Target, a T9SS type A sorting domain-containing protein from Flavobacterium: AIASDVQLEVVNVFEALAYPNPFAENFKLDVKTNSEANIQVRVYDMIGKLVEDKMINASDIQNFELGNQYPSGVYNVIVSQESNTKTLRVIKR

Starting antibody Fv: VH: QVQLQQPGAEVVKPGASVRLSCKASGYSFTFSFINWVKQRPGQGLEWIGNILPYRGNTNHNEKFKSKATLTADTSSSTAYMQLSSLTSDDSAVYYCARGDVNDFGFDYWGQGTTLTVSS VL: DVQMTQSPASLSVSVGETVTITCRASENIDILLAWYQQKQGKSPQLLVYAVDDLFAGVPSRFSGSGSGTQYSLKINSLQSEDFGSYYCQHTDVPQITFGSGTKLEIK

Modelled complex:
């Protein structure tokens, strides 16, 4: 019955990896998620300048190439979906 | 809660092969690299290679490309390293360690397996 | 391949002293540098990654610094639990390389 169907735990899956790292030309994101919501990708350089800000359909994320034409250096990639966030550090050579 | 479990010891004869195991728990096994590190008695650390279980892709230290084969079984959350054509130079402690390409370090280590190659 | 030269090879010091261990890379390694502590009979433990980021749970008396080819690990006010071996690591796949190690002993 409804009273006995209390959900004891909600497993929220949100994992991300930026590969290759370091990268020479561009990198891609692998994202594991149980949500179909769009994924926000924001990239900052190490002085805090926003260098990229994209909203990407979850089904398209693996086709999206990032980091082409970035100057050599270190970047923070913030990957968000709904309330989930993952920060990844990548290095352009 | 992250744990990497390794058998404590293995004893094998020269010329044989051995498969060392690293059983992971407490994190998403498939989405993190597992690294293997060799340490001979009284000596430093040598990186052997790694594997991403999600894709099965591997990277090797060139020195170990023909010596070590890295695999993973996602159903058991276990990474494996097979060492072939064993000699006394292969006697060492072998560690597995978690280290993602975006983290710049190995944050959790197994306790190591002591391999003795002895006639 | 990148060579990692670590100095000193060993050091005898007393509790309360400040210790600096250095690691020199044969070429520029950017921020791809980590430090580990290994106590005798134990596996290594991460202390510092990306040159100067302190791993969770590591005491603030540990700090990393450096750039280019020269890197240091500093231990302020040494405690008795800090004795053991220390390794730097160049973290660039597939050329991950550890330094030769520094053994820190009680005087």

The site spans the target's strand residues E15 to Y19, D30 to K32, V74 and L88 to I91, plus N21, P22 and R93 in loops. Antibody residues are marked VH or VL and numbered sequentially along each chain, while unmarked residues belong to the target. All structures here are predictions, and the outcomes are computed from them rather than measured. Each step is compared with the parent sequence, the best design up to that point.

Problem: What do VH L52F, VH R55K and VL Y49F do together in step 1?

Solution: The modelled interface improves, and all three enter the parent sequence. In CDR-H2, VH F52 rests against L17 as the leucine did, and VH F33 and VH D100 now join it. VH K55 keeps the arginine's salt bridge to D30, lies against that residue and adds a hydrogen bond to Y19. VL 49, in the framework, only grazes R89 either way. Fuller burial of the hydrophobic L17 and the new hydrogen bond are plausible causes, though neither is isolated.

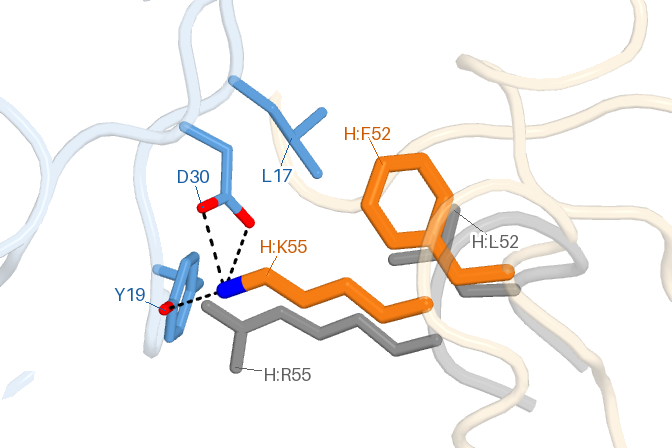
VH R55K and VH L52F beside L17, Y19 and D30, with old side chains in gray, new ones in orange and target residues in blue. These views use one predicted model apiece and draw its polar contacts as dashes; only those that persist from model to model count as bonds in the text.

Problem: Step 2 combines VH F31I, VH N102H and VL F49I. How does it fare?

Solution: It ranks far worse and is dropped. In the parent sequence, VH F31 of CDR-H1 covers E15, A16, L17, D30, V31 and K32, while VH N102 of CDR-H3 hydrogen-bonds to the A18 backbone and touches L88. The variant cannot be placed reliably on the target. Disturbing either residue could be responsible, and VL I49 cannot be cleared.

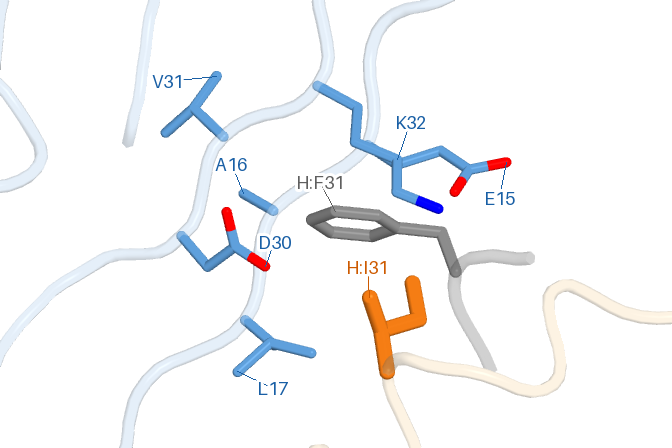
VH F31I with target residues E15 to L17 and D30 to K32.

Problem: What follows from VH D100E and VL F55E in step 3?

Solution: The pair is predicted to destabilize the complex greatly. VH 100, in CDR-H3, keeps its charge but loses its contact with L17, as does VH F33. VL 55, in CDR-L2, has no lasting target contact before or after. The longer glutamate may fit poorly near L17, although removing the light-chain ring could also matter.

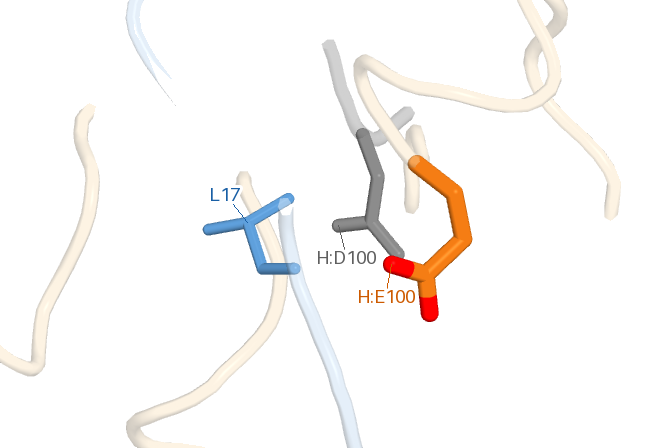
VH D100E with target residue L17.

Problem: How does CDR-H3 take VH N102D and VH F104Y in step 4?

Solution: Affinity is expected to fall sharply, and no dependable binding mode emerges. Aspartate lacks the amide hydrogens that asparagine can offer a backbone carbonyl. Tyrosine adds a polar hydroxyl to a ring that lay against R89 and I91. Either could spoil the fit.

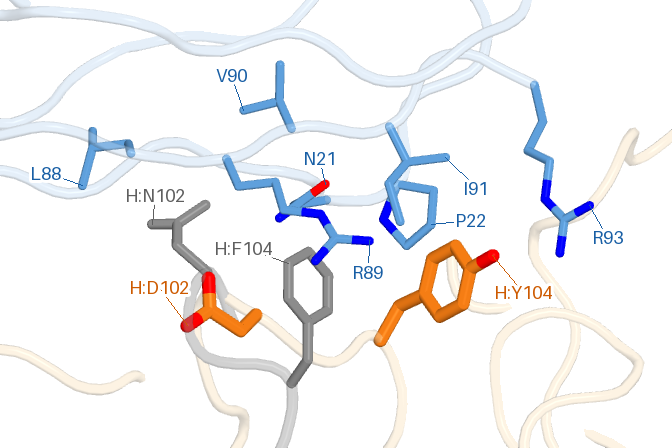
VH N102D and VH F104Y with N21, P22, L88 to I91 and R93.

Problem: Step 5 tries VH F31W alone. What does a larger ring do?

Solution: It is predicted to be very harmful. The model no longer settles on a trustworthy arrangement, suggesting that the patch between E15 and K32 suits phenylalanine's shape more than aromatic bulk in general.

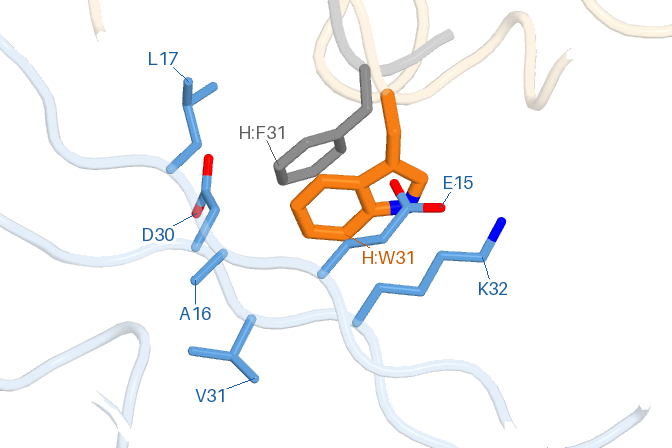
VH F31W with E15 to L17 and D30 to K32.

Problem: What about VH F31R with VL I31V and VL L32T in step 6?

Solution: This variant ranks far worse, with its position on the target uncertain. Arginine puts a flexible, charged side chain where a flat ring sat. In CDR-L1, VL I31 touched V74 and I91, and VL L32 touched P22 and I91. Their smaller replacements probably cover this hydrophobic surface less well, but the effects cannot be separated.

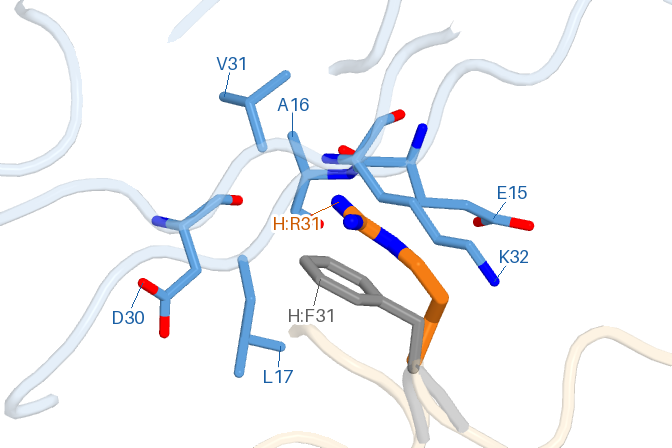
VH F31R, laid onto the earlier design's pose, with E15 to L17 and D30 to K32.

Problem: In step 7, what does the extra methylene of VL D92E do?

Solution: It is expected to enhance affinity and joins the parent sequence. Both acids at this CDR-L3 position lie against P22 and form a salt bridge with R93, while VH V101 loses its packing against L17 and N21. The contacts alone do not explain the gain, though glutamate may reach R93 with less strain.

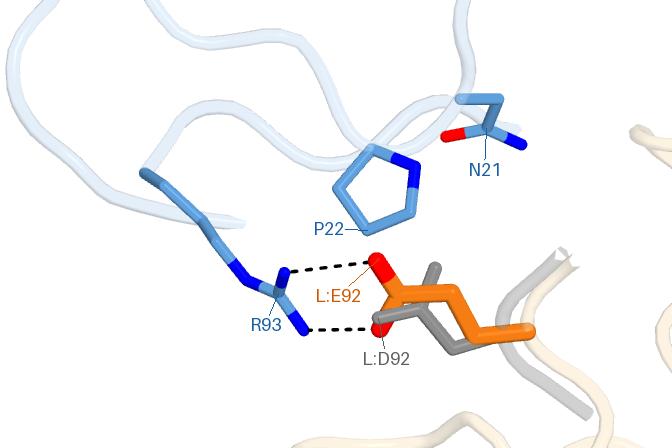
VL D92E with N21, P22 and R93.

Problem: Step 8 rewrites CDR-H3 with VH V101H, VH N102F and VH F104E. What happens?

Solution: The modelled interface deteriorates badly. VH 101 loses its backbone hydrogen bond to N21 and merely brushes A16, L17 and L88. VH F102 touches N21 but cannot make the asparagine's hydrogen bonds to the A18 and R89 backbone. VH E104 gives up R89 and I91, and VH D100 leaves L17. A new salt bridge from VH D103 to R89 apparently cannot make up for so much.

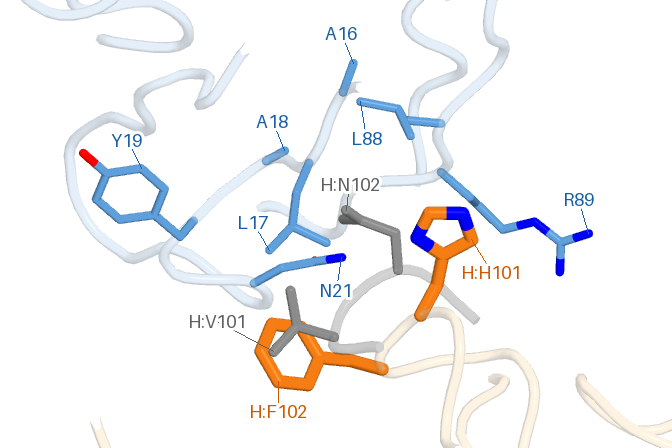
VH N102F and VH V101H with A16 to Y19, N21, L88 and R89.

Problem: How does VH F31W fare alongside VH K55N and VL D53V in step 9?

Solution: The combination is predicted to be strongly destabilizing, and it yields no credible docking. Besides enlarging the ring, it removes the charges behind the salt bridges from VH K55 to D30 and from VL D53, in CDR-L2, to R89. Tryptophan was already costly alone, so the value of those bridges remains open.

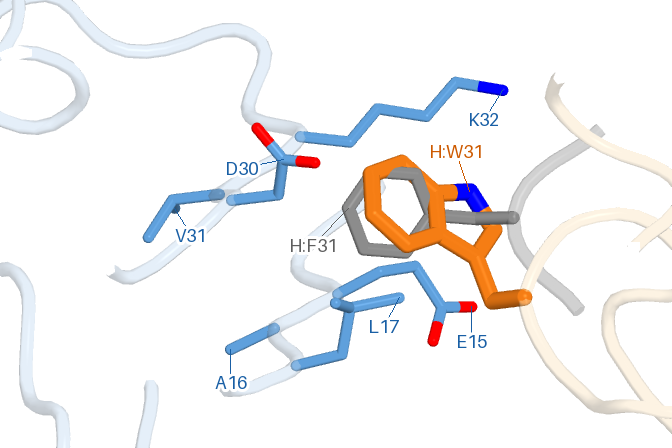
VH F31W with the target's E15 to L17 and D30 to K32.

Problem: Step 10 makes VH F31W alone, now with VL E92 in the parent sequence. How does it rank?

Solution: It ranks far worse. This time the contacts can be read: tryptophan keeps E15, D30, V31 and K32 but loses A16 and L17, while VH V101 regains packing against N21. The larger ring seems unable to settle against both stretches of the target.

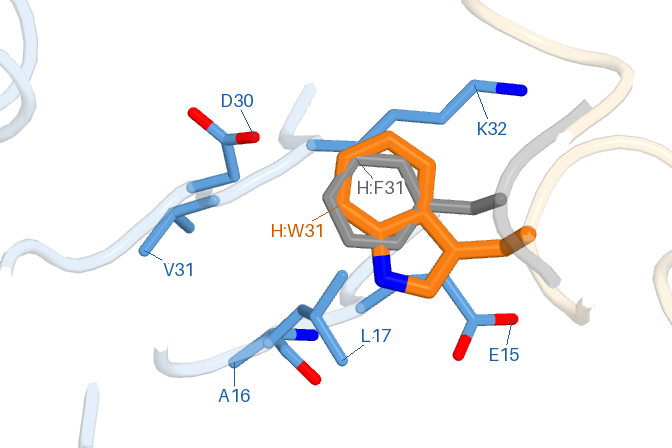
VH F31W beside E15, A16, L17, D30, V31 and K32.

Problem: What comes of VH F31G and VH Y54Q in step 11?

Solution: Predicted affinity drops steeply, and the binding mode becomes unreliable. Glycine removes the VH 31 side chain entirely, and glutamine replaces the CDR-H2 ring that rested against K32. Losing both rings probably leaves this end of the site poorly covered.

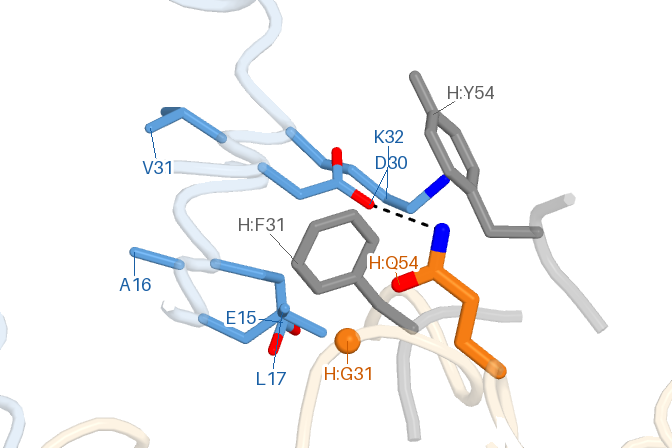
VH F31G and VH Y54Q with E15 to L17 and D30 to K32.

Problem: Step 12 restores the starting tyrosine with VL F49Y. Does the hydroxyl matter?

Solution: The substitution is predicted to be harmless but no help, so phenylalanine stays. Either ring only skims R89, which suggests that the gain in step 1 came from the heavy chain.

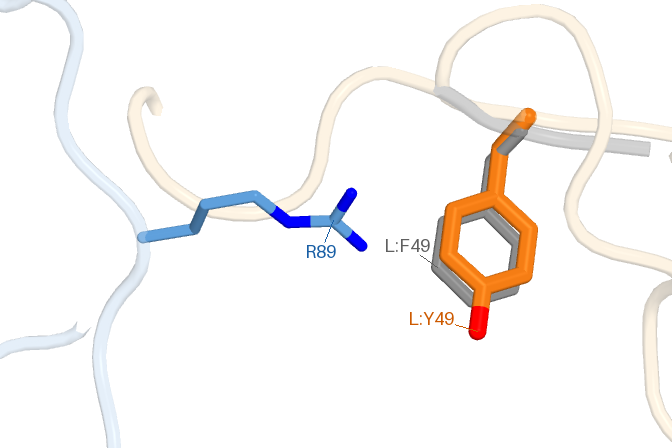
VL F49Y with target residue R89.

Problem: What is the effect of VL L32M and VL Q95R in step 13?

Solution: The pair is predicted to stabilize the complex, and both are carried forward. VL M32 keeps the leucine's contacts with P22 and I91, and its flexible side chain may mould to them better. VL 95, in CDR-L3, goes from no persistent contact to placing a positive charge near R93, which would normally be unfavorable. The contacts leave the gain unexplained, and neither substitution can claim it alone.

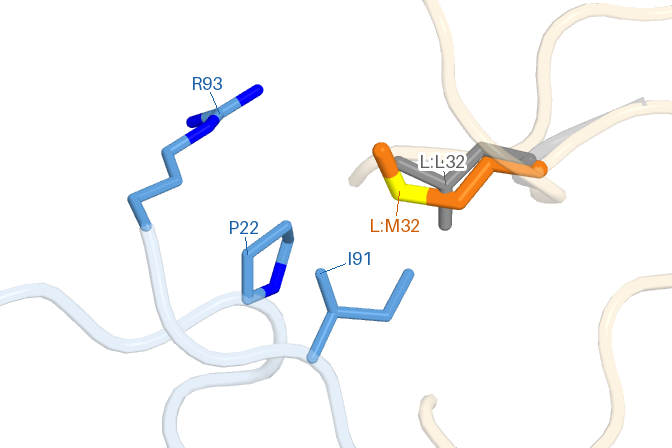
VL L32M with P22, I91 and R93.

Problem: How does VL F49Y behave on this parent sequence in step 14?

Solution: The ranking is essentially unchanged, and VL F49 remains. Contact with R89 is again marginal for both rings, so the hydroxyl appears to have little to do.

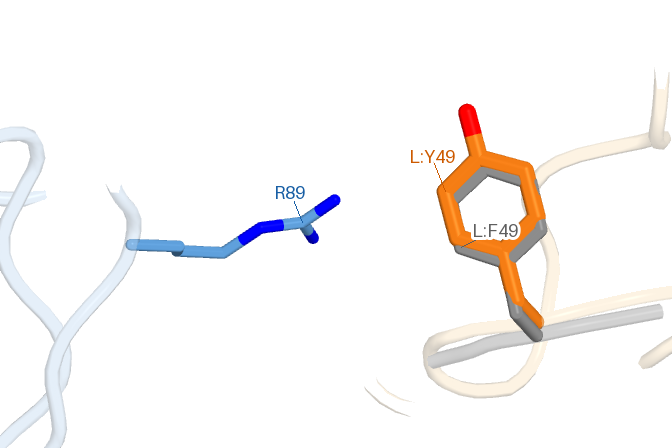
VL F49Y beside R89.

Problem: Step 15 reverses a charge with VH D100K. What is the result?

Solution: The substitution is expected to reduce affinity greatly. Lysine loses the aspartate's contact with L17 and finds no stable partner. Glutamate lost the same contact in step 3, so a short side chain may matter here, perhaps for the shape of CDR-H3, and not just the charge.

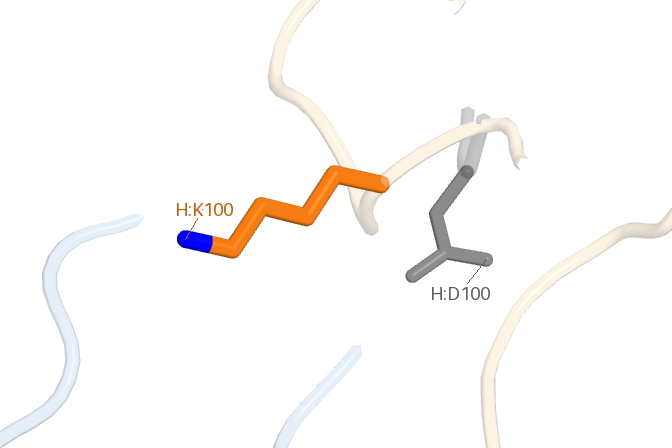
VH D100K with the old binder laid onto the new pose, where no target residue is close enough to be drawn.

Problem: What happens when step 16 pairs VH F31W with VL F55E?

Solution: The design ranks worse and is set aside. Tryptophan again misses A16 and L17, and VL 55 still stays clear of the target. Packing is also lost between VH F33 and L17, VH Y54 and K32, and VH K55 and D30. The penalty is milder than for tryptophan alone, but the parent sequence differs, so VL E55 cannot be credited.

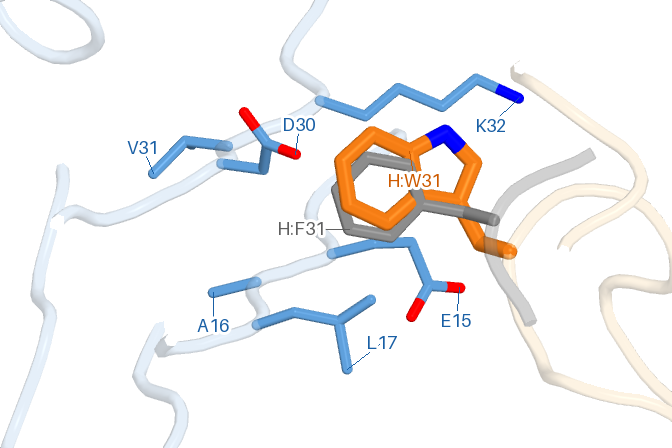
VH F31W and target residues E15 to L17 and D30 to K32.

The best design comes from step 13 and carries VH L52F and R55K with VL L32M, Y49F, D92E and Q95R. It ranks far better than the start, and its interface is predicted with confidence.

Final sequence: VH: QVQLQQPGAEVVKPGASVRLSCKASGYSFTFSFINWVKQRPGQGLEWIGNIFPYKGNTNHNEKFKSKATLTADTSSSTAYMQLSSLTSDDSAVYYCARGDVNDFGFDYWGQGTTLTVSS VL: DVQMTQSPASLSVSVGETVTITCRASENIDIMLAWYQQKQGKSPQLLVFAVDDLFAGVPSRFSGSGSGTQYSLKINSLQSEDFGSYYCQHTEVPRITFGSGTKLEIK

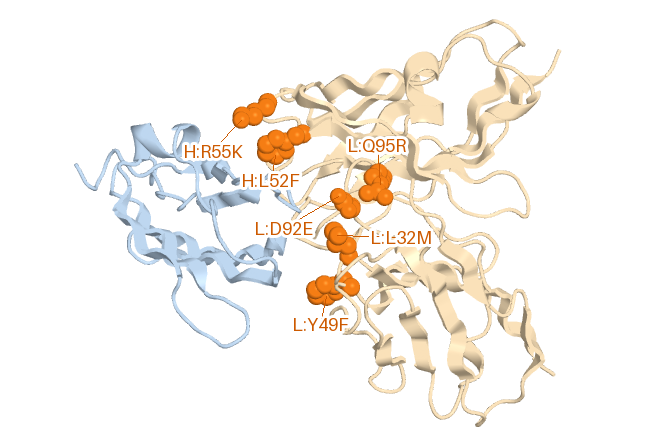
The final complex, with the target in pale blue, the binder in pale orange and side chains that differ from the start as orange spheres.

For this target, the predictions favor close-fitting hydrophobic cover. That means phenylalanine at VH 31 across E15 to L17 and D30 to K32, with VH F33 and VH F52 around L17 and VH Y54 against K32. Around I91, the best model uses VH F104, VL I31 and VL M32.

They also favor keeping CDR-H3 intact, with a short aspartate at VH 100, VH V101's backbone bonded to N21, and VH N102's amide bonded to the target backbone. Complementary charges complete the interface: VH K55 for D30, VL D53 for R89, and glutamate in preference to aspartate at VL 92 for R93. VL 49 accepts phenylalanine or tyrosine.

The clearest things to avoid, on these predictions, are tryptophan at VH 31 and lysine at VH 100. Every other replacement at VH 31 or in CDR-H3 also ranks far worse, though only in combinations that leave individual blame uncertain.